Student: A glutamate stands out among uncharged neighbours on a helix of this target, a bacterial RusA family crossover junction endodeoxyribonuclease.

The target sequence is: MVFEFLIPERPVSLQTKNRANLQDWKRFVACEAAKTWGNDAPIDSRDLQLTLVYLCGNDPVDIDNIIKPIQDALVGLVYADDILVTDVESRRRPLTGTYDVALCPELVLQGLASGDECVYVRVSAQPQLEDKL

The starting 76-residue minibinder is: MRGLDKLIDRAGEPLSSEEWERIILAYLRAARAEGLAVAVFLDDDDLIEIRVLEPDPDSPEGRPVVVARLRKRRER

How do they meet?

Tutor: That glutamate is E106. The binder's helix lies along the target from there to S114, while a binder strand pairs with the target's backbone from T96 to Y99. Nothing is measured in a lab: structures and outcomes alike are computed predictions. Each design is built on the best so far, which we call the template.

Student: Binder L25 rests against the target helix at L109, Q110 and A113. In which direction does L25V push binding?

Tutor: Sharply downward in the prediction, with no reliable placement of the binder. Valine is shorter and less comfortable in a helix, so it probably fills this hydrophobic patch poorly.

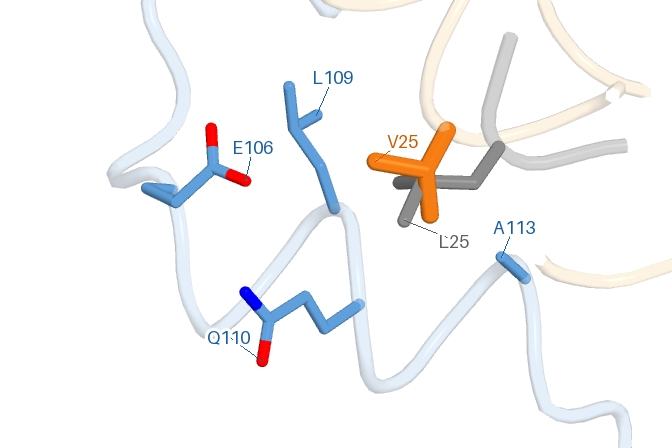
L25V near target E106, L109, Q110 and A113, with the old side chain gray, the new one orange and target residues blue. These views use one predicted model apiece and draw its polar contacts as dashes; some don't hold up in repeat predictions, and the text doesn't count them.

Student: Binder R29 forms a salt bridge with target E106, A31 grazes V101, and A39 sits against T98. I need a binder at least as good as the template. Does R29A/A31R/A39G clear that bar?

Tutor: No, it is predicted to fall far short, and its position becomes uncertain. Losing the charge pair or loosening the strand with glycine could each contribute.

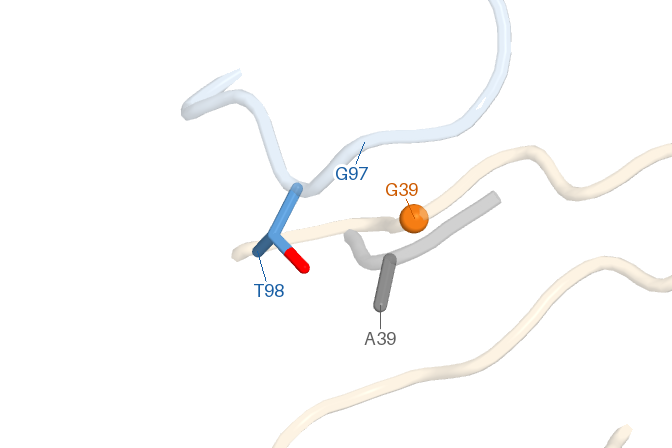
A39G beside target G97 and T98.

Student: On the binder strand, V38 pairs backbones with target Y99 and leans on V101. How would V38S change engagement?

Tutor: Predicted engagement is about unchanged, and the template stays. Serine only brushes target T98 to D100, while binder A39 and F41 take over the backbone bonds to Y99 and G97. The strand seems to compensate by shifting its pairing.

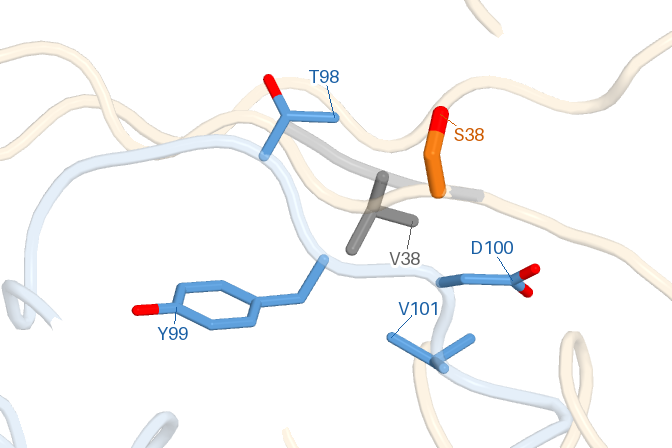
V38S with target T98, Y99, D100 and V101.

Student: Binder R32 lies across target V101, A102 and L109, salt-bridges E106 and hydrogen-bonds to the C104 backbone. Binder L36 and A37 skim the area around D100. If we make R32L/L36M/A37M, do we lose affinity?

Tutor: Yes, predicted affinity falls steeply, and no dependable complex emerges. Leucine cannot supply arginine's polar bonds, a plausible cause, though the methionines may share the blame.

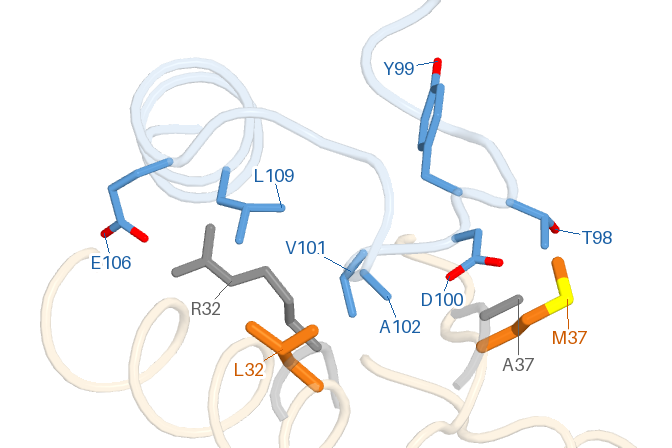
R32L and A37M near target Y99, D100, V101 and E106.

Student: Which way does R29E push binding, given that binder R29 pairs with target E106?

Tutor: Downward, by prediction, leaving the docking unresolved. The replacement removes the salt bridge and probably sets two negative charges against each other.

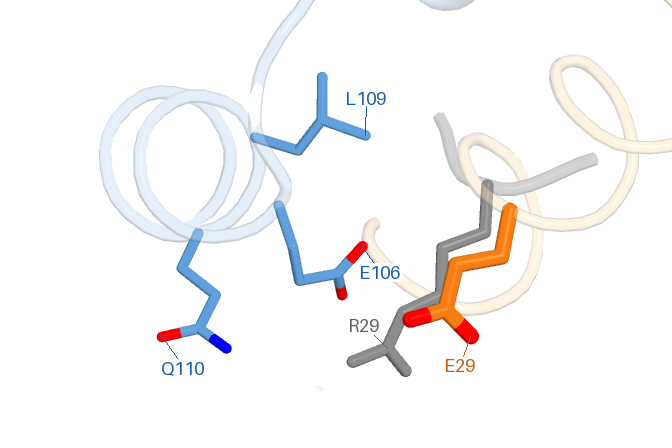
R29E with target E106, L109 and Q110.

Student: Binder I24 touches target A113, R29 pairs with E106, and V38 meets Y99 and V101. Is I24Y/R29I/V38F at least as good as the template?

Tutor: No, it is predicted to be far worse, with no trustworthy arrangement to inspect. Two new aromatic rings may crowd the interface just as the salt bridge disappears.

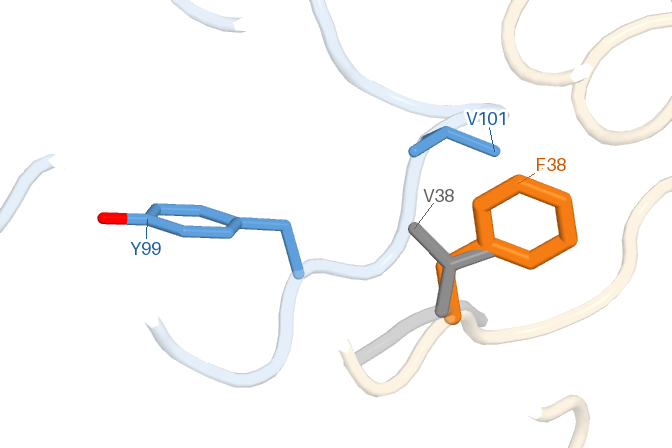
V38F beside target Y99 and V101.

Student: Binder R32, L36 and V38 all border target V101, with R32 also reaching E106. How would R32F/L36V/V38I change engagement?

Tutor: It greatly weakens modelled engagement, and the binder finds no clear seat. I suspect the loss of arginine's charge, but these replacements cannot be separated.

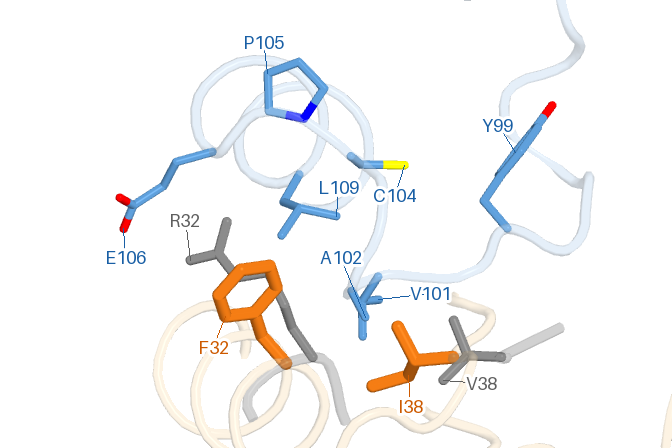
R32F and V38I near target Y99, V101, E106 and L109.

Student: Binder I24 contacts target A113, A37 grazes Y99 and D100, and the L42 backbone bonds to T96. If we make I24V/A37L/L42Q, do we lose affinity?

Tutor: No, predicted affinity is kept, though the template stands. V24 still meets A113, L37 settles against D100, and Q42 adds a hydrogen bond to the target's G115 backbone. Binder R32 loses its bond to C104, so gains and losses may cancel.

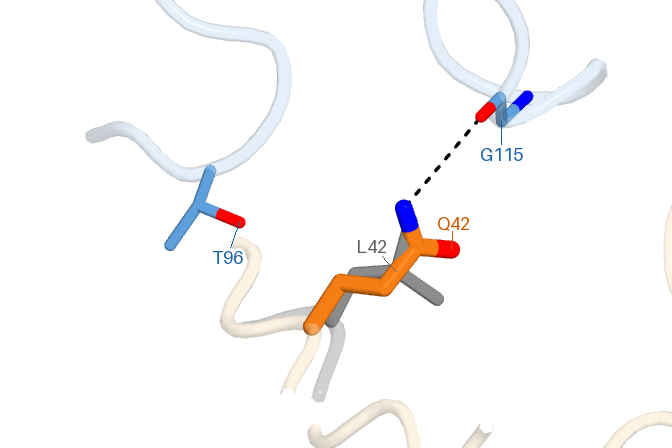
L42Q with target T96 and G115.

Student: Binder R32 bonds to target E106 and C104, L36 skims D100 to A102, and A39 touches T98. In which direction does R32K/L36H/A39L push binding?

Tutor: Nowhere; predicted binding stays put, as does the template. K32 lacks the salt bridge but covers target V101, A102 and L109 and bonds to the A102 and C104 backbones. H36 remains peripheral, and L39 meets G97 and T98. A long, positively tipped side chain may suffice at 32, at least in this company.

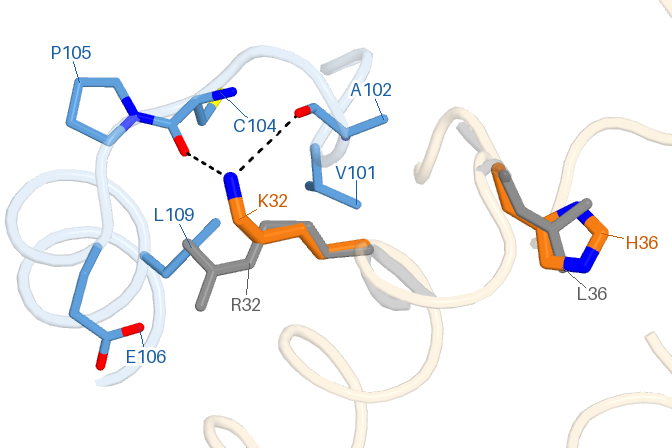
R32K and L36H near target V101, A102, C104 and E106.

Student: Binder W20 covers target S114 and G115. Does W20R reach the template's standard?

Tutor: Yes, it matches it in the prediction, without displacing it. Arginine only grazes S114, suggesting that the ring's packing at this edge is dispensable.

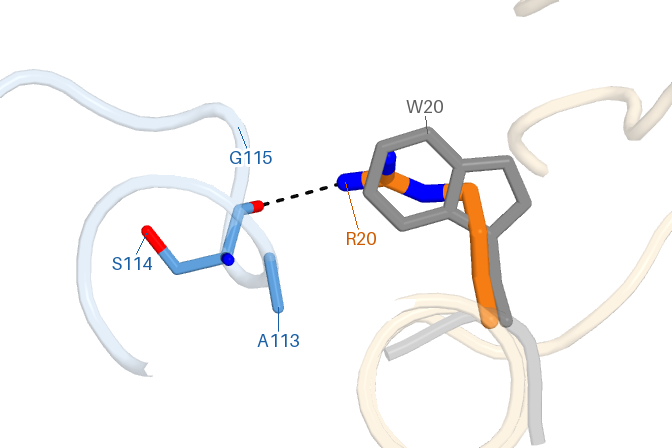
W20R beside target A113, S114 and G115.

Student: Binder F41 hardly reaches target T96. How would F41Y change engagement?

Tutor: It leaves computed engagement about unchanged and is not carried forward. Tyrosine is just as marginal, probably explaining the tolerance. New contacts from binder W20 to A113 and L42 to L95 bring no evident benefit.

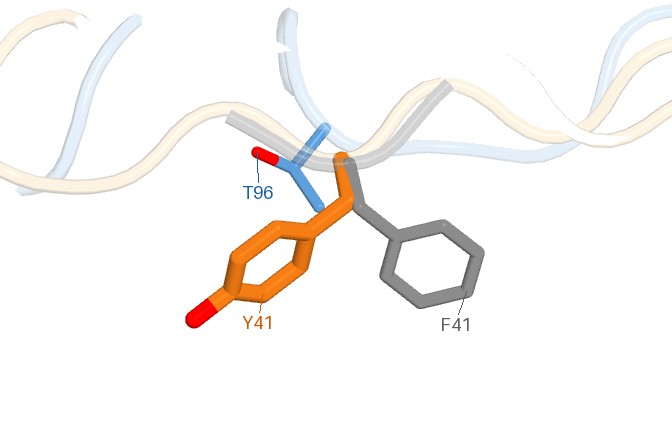
F41Y next to target T96.

Student: If we make R29V, replacing a binder partner of target E106, do we lose affinity?

Tutor: Yes, expected affinity falls, and the binding geometry is uncertain. A short, uncharged valine cannot pair with glutamate, which likely accounts for it.

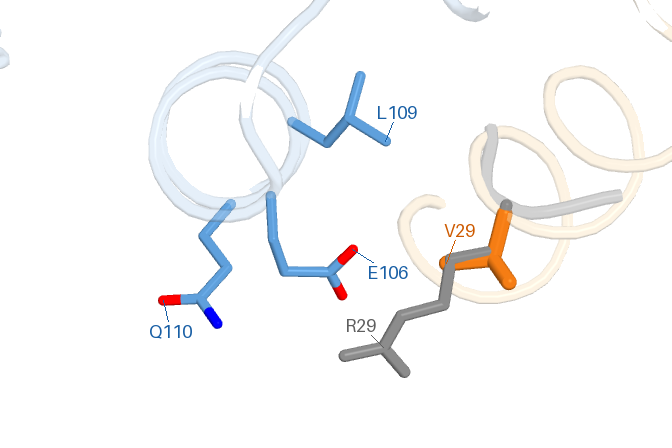
R29V with target E106, L109 and Q110.

Student: And where does R29G, at that same salt bridge, push binding?

Tutor: Downward in the prediction, again without a settled complex. Glycine may loosen the helix, but the simplest reading is what it shares with glutamate and valine: no positive charge for E106.

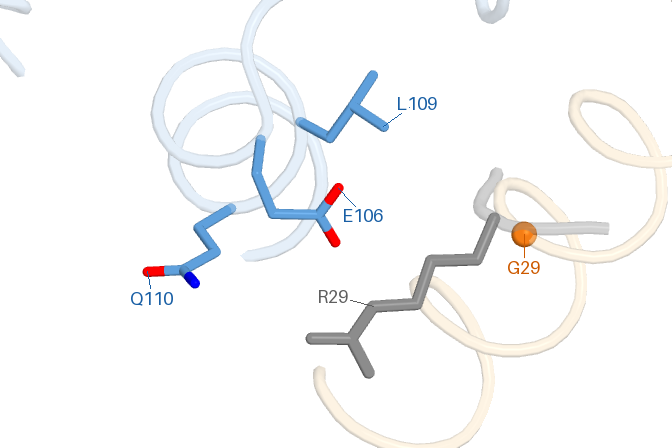
R29G with target E106, L109 and Q110.

Student: Binder R32 spans target V101 and E106, V40 pairs backbones with G97, and L53 brushes T98. Does R32T/V40L/L53Q clear the template's bar?

Tutor: No, it is predicted to fall short, and its contacts cannot be read reliably. Threonine probably lacks the reach needed at 32, although the other replacements could matter.

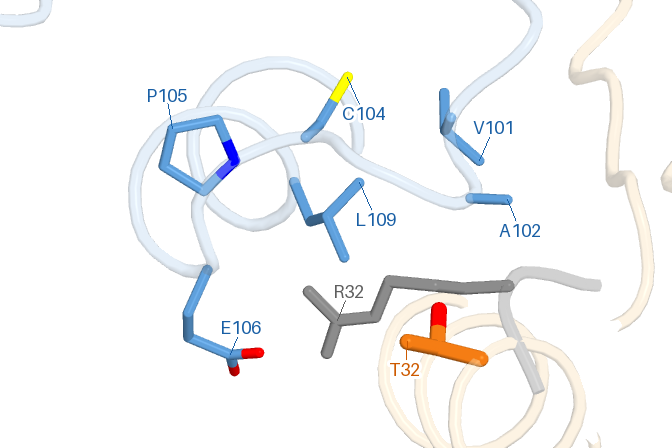
R32T near target V101, A102, C104 and E106.

Student: How would R32Y alone change engagement, where the binder's arginine bonds to target E106 and C104?

Tutor: It weakens predicted engagement, and no convincing fit appears. This isolates position 32: a rigid, neutral ring apparently cannot substitute for a flexible chain with a charged tip.

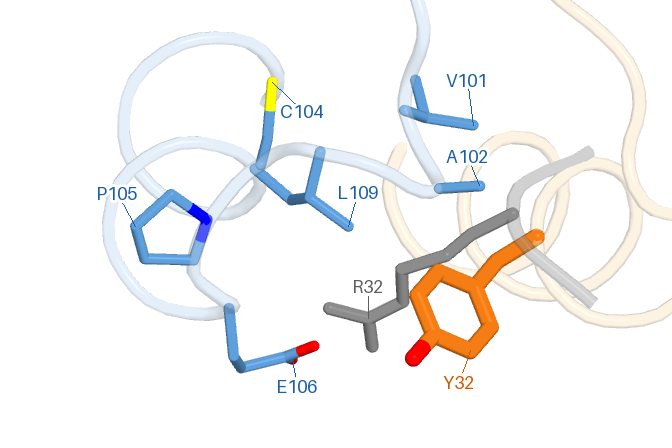
R32Y near target V101, C104, E106 and L109.

Student: Binder L7, on the first strand, has no lasting contact with the target. If we make L7E, do we lose affinity?

Tutor: No, we gain predicted affinity, and this design becomes the template. E7 makes no lasting contact either, so the contacts do not explain the gain.

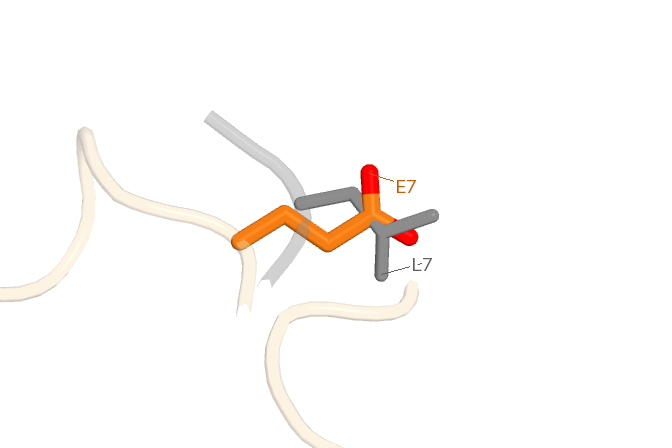
L7E, with no target residue close enough to draw.

Student: In this template, binder E18 has no regular target partner, E21 rests on S114, and K72 bonds to the S114 backbone and salt-bridges D116. In which direction does E18A/E21R/K72L push binding?

Tutor: Strongly upward in the prediction, so all three join L7E in the template. R21 still rests on S114, while A18 and L72 have no stable contacts. Binder R74 takes over both of K72's bonds. Arginine may serve D116 better, or a less negative helix may suit this acidic site; no single replacement can be credited.

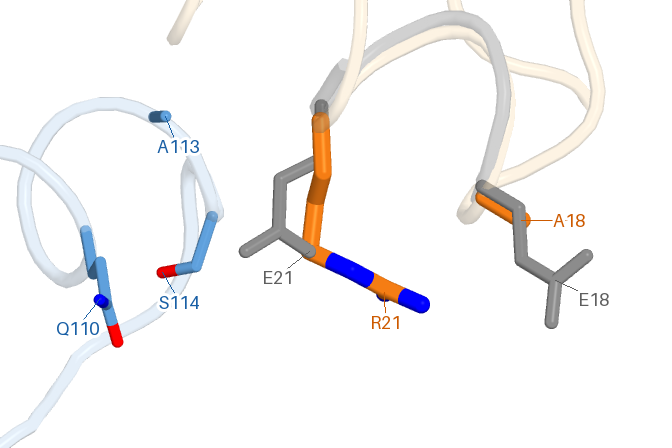
E21R and E18A with target Q110, A113 and S114.

Student: Binder R29 pairs with target E106, L36 skims D100 to A102, and L42 now nestles against L95 and G115 while bonding to T96. Is R29N/L36A/L42Y at least as good as the template?

Tutor: No, it is predicted to fall far short. A36 gains a backbone bond to target V101, Y42 bonds to the L112 and G115 backbones, and N29 hydrogen-bonds to E106. Yet the salt bridge from 29 is gone, binder L25 and L28 leave A113, and binder D44 loses its bond to N58. Extra hydrogen bonds apparently do not repay those losses.

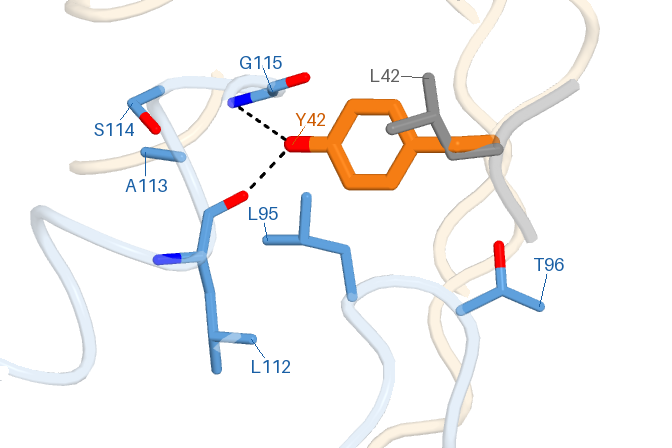
L42Y among target L95, T96, L112 and G115.

Student: Binder A37 lightly touches target Y99 to V101. How would A37W change engagement?

Tutor: Modelled engagement stays about the same, so the template keeps alanine. Tryptophan spreads over T98, Y99 and D100 and hydrogen-bonds to D100. There seems to be room for bulk here, but little reward.

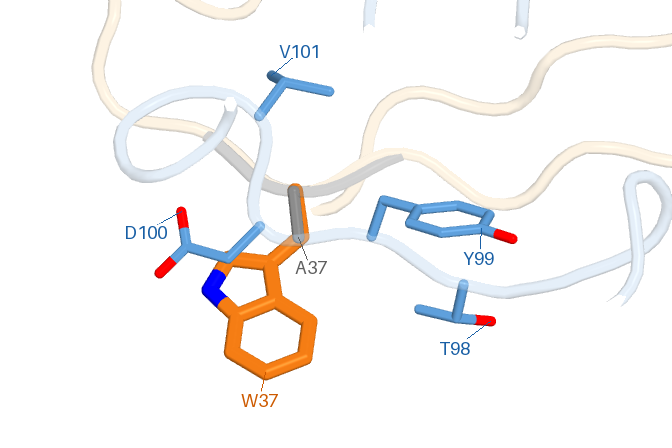
A37W with target T98, Y99, D100 and V101.

Student: Which design is best overall?

Tutor: L7E/E18A/E21R/K72L, which is predicted to bind far better than the start and has a confidently modelled interface.

Its sequence is: MRGLDKEIDRAGEPLSSAEWRRIILAYLRAARAEGLAVAVFLDDDDLIEIRVLEPDPDSPEGRPVVVARLRLRRER

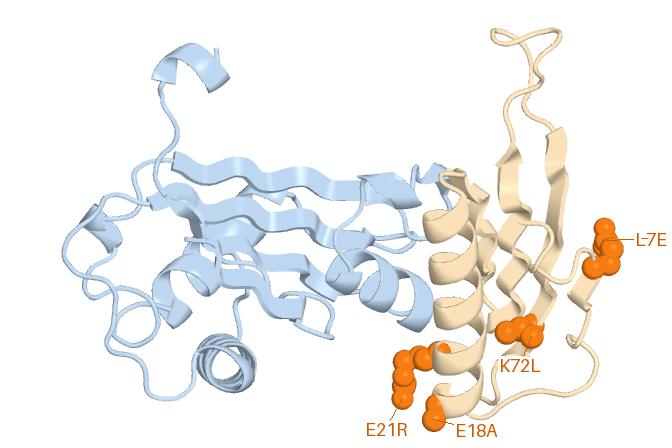
The whole final complex, target pale blue and binder pale orange, with side chains that differ from the start as orange spheres.

Student: What does this target want from a binder?

Tutor: The predictions favor positive charge near target E106: arginine at binder 29, and arginine or perhaps lysine at 32, whose long chain also covers V101, A102 and L109. They favor hydrophobic side chains at 24, 25 and 28 against the target's L109 and A113 patch, especially leucine at 25. Binder 38, 40 and 42 hold target Y99, G97 and T96 through backbone bonds, with some freedom of side chain. In the best design, R74 supplies the positive partner for target D116.

Binder 20, 37 and 41 tolerate the single replacements tried, and positions off the interface, such as 7, can matter. The predictions argue against shortening L25, removing the positive charge at 29 or 32, or trading helix packing and a salt bridge for extra hydrogen bonds.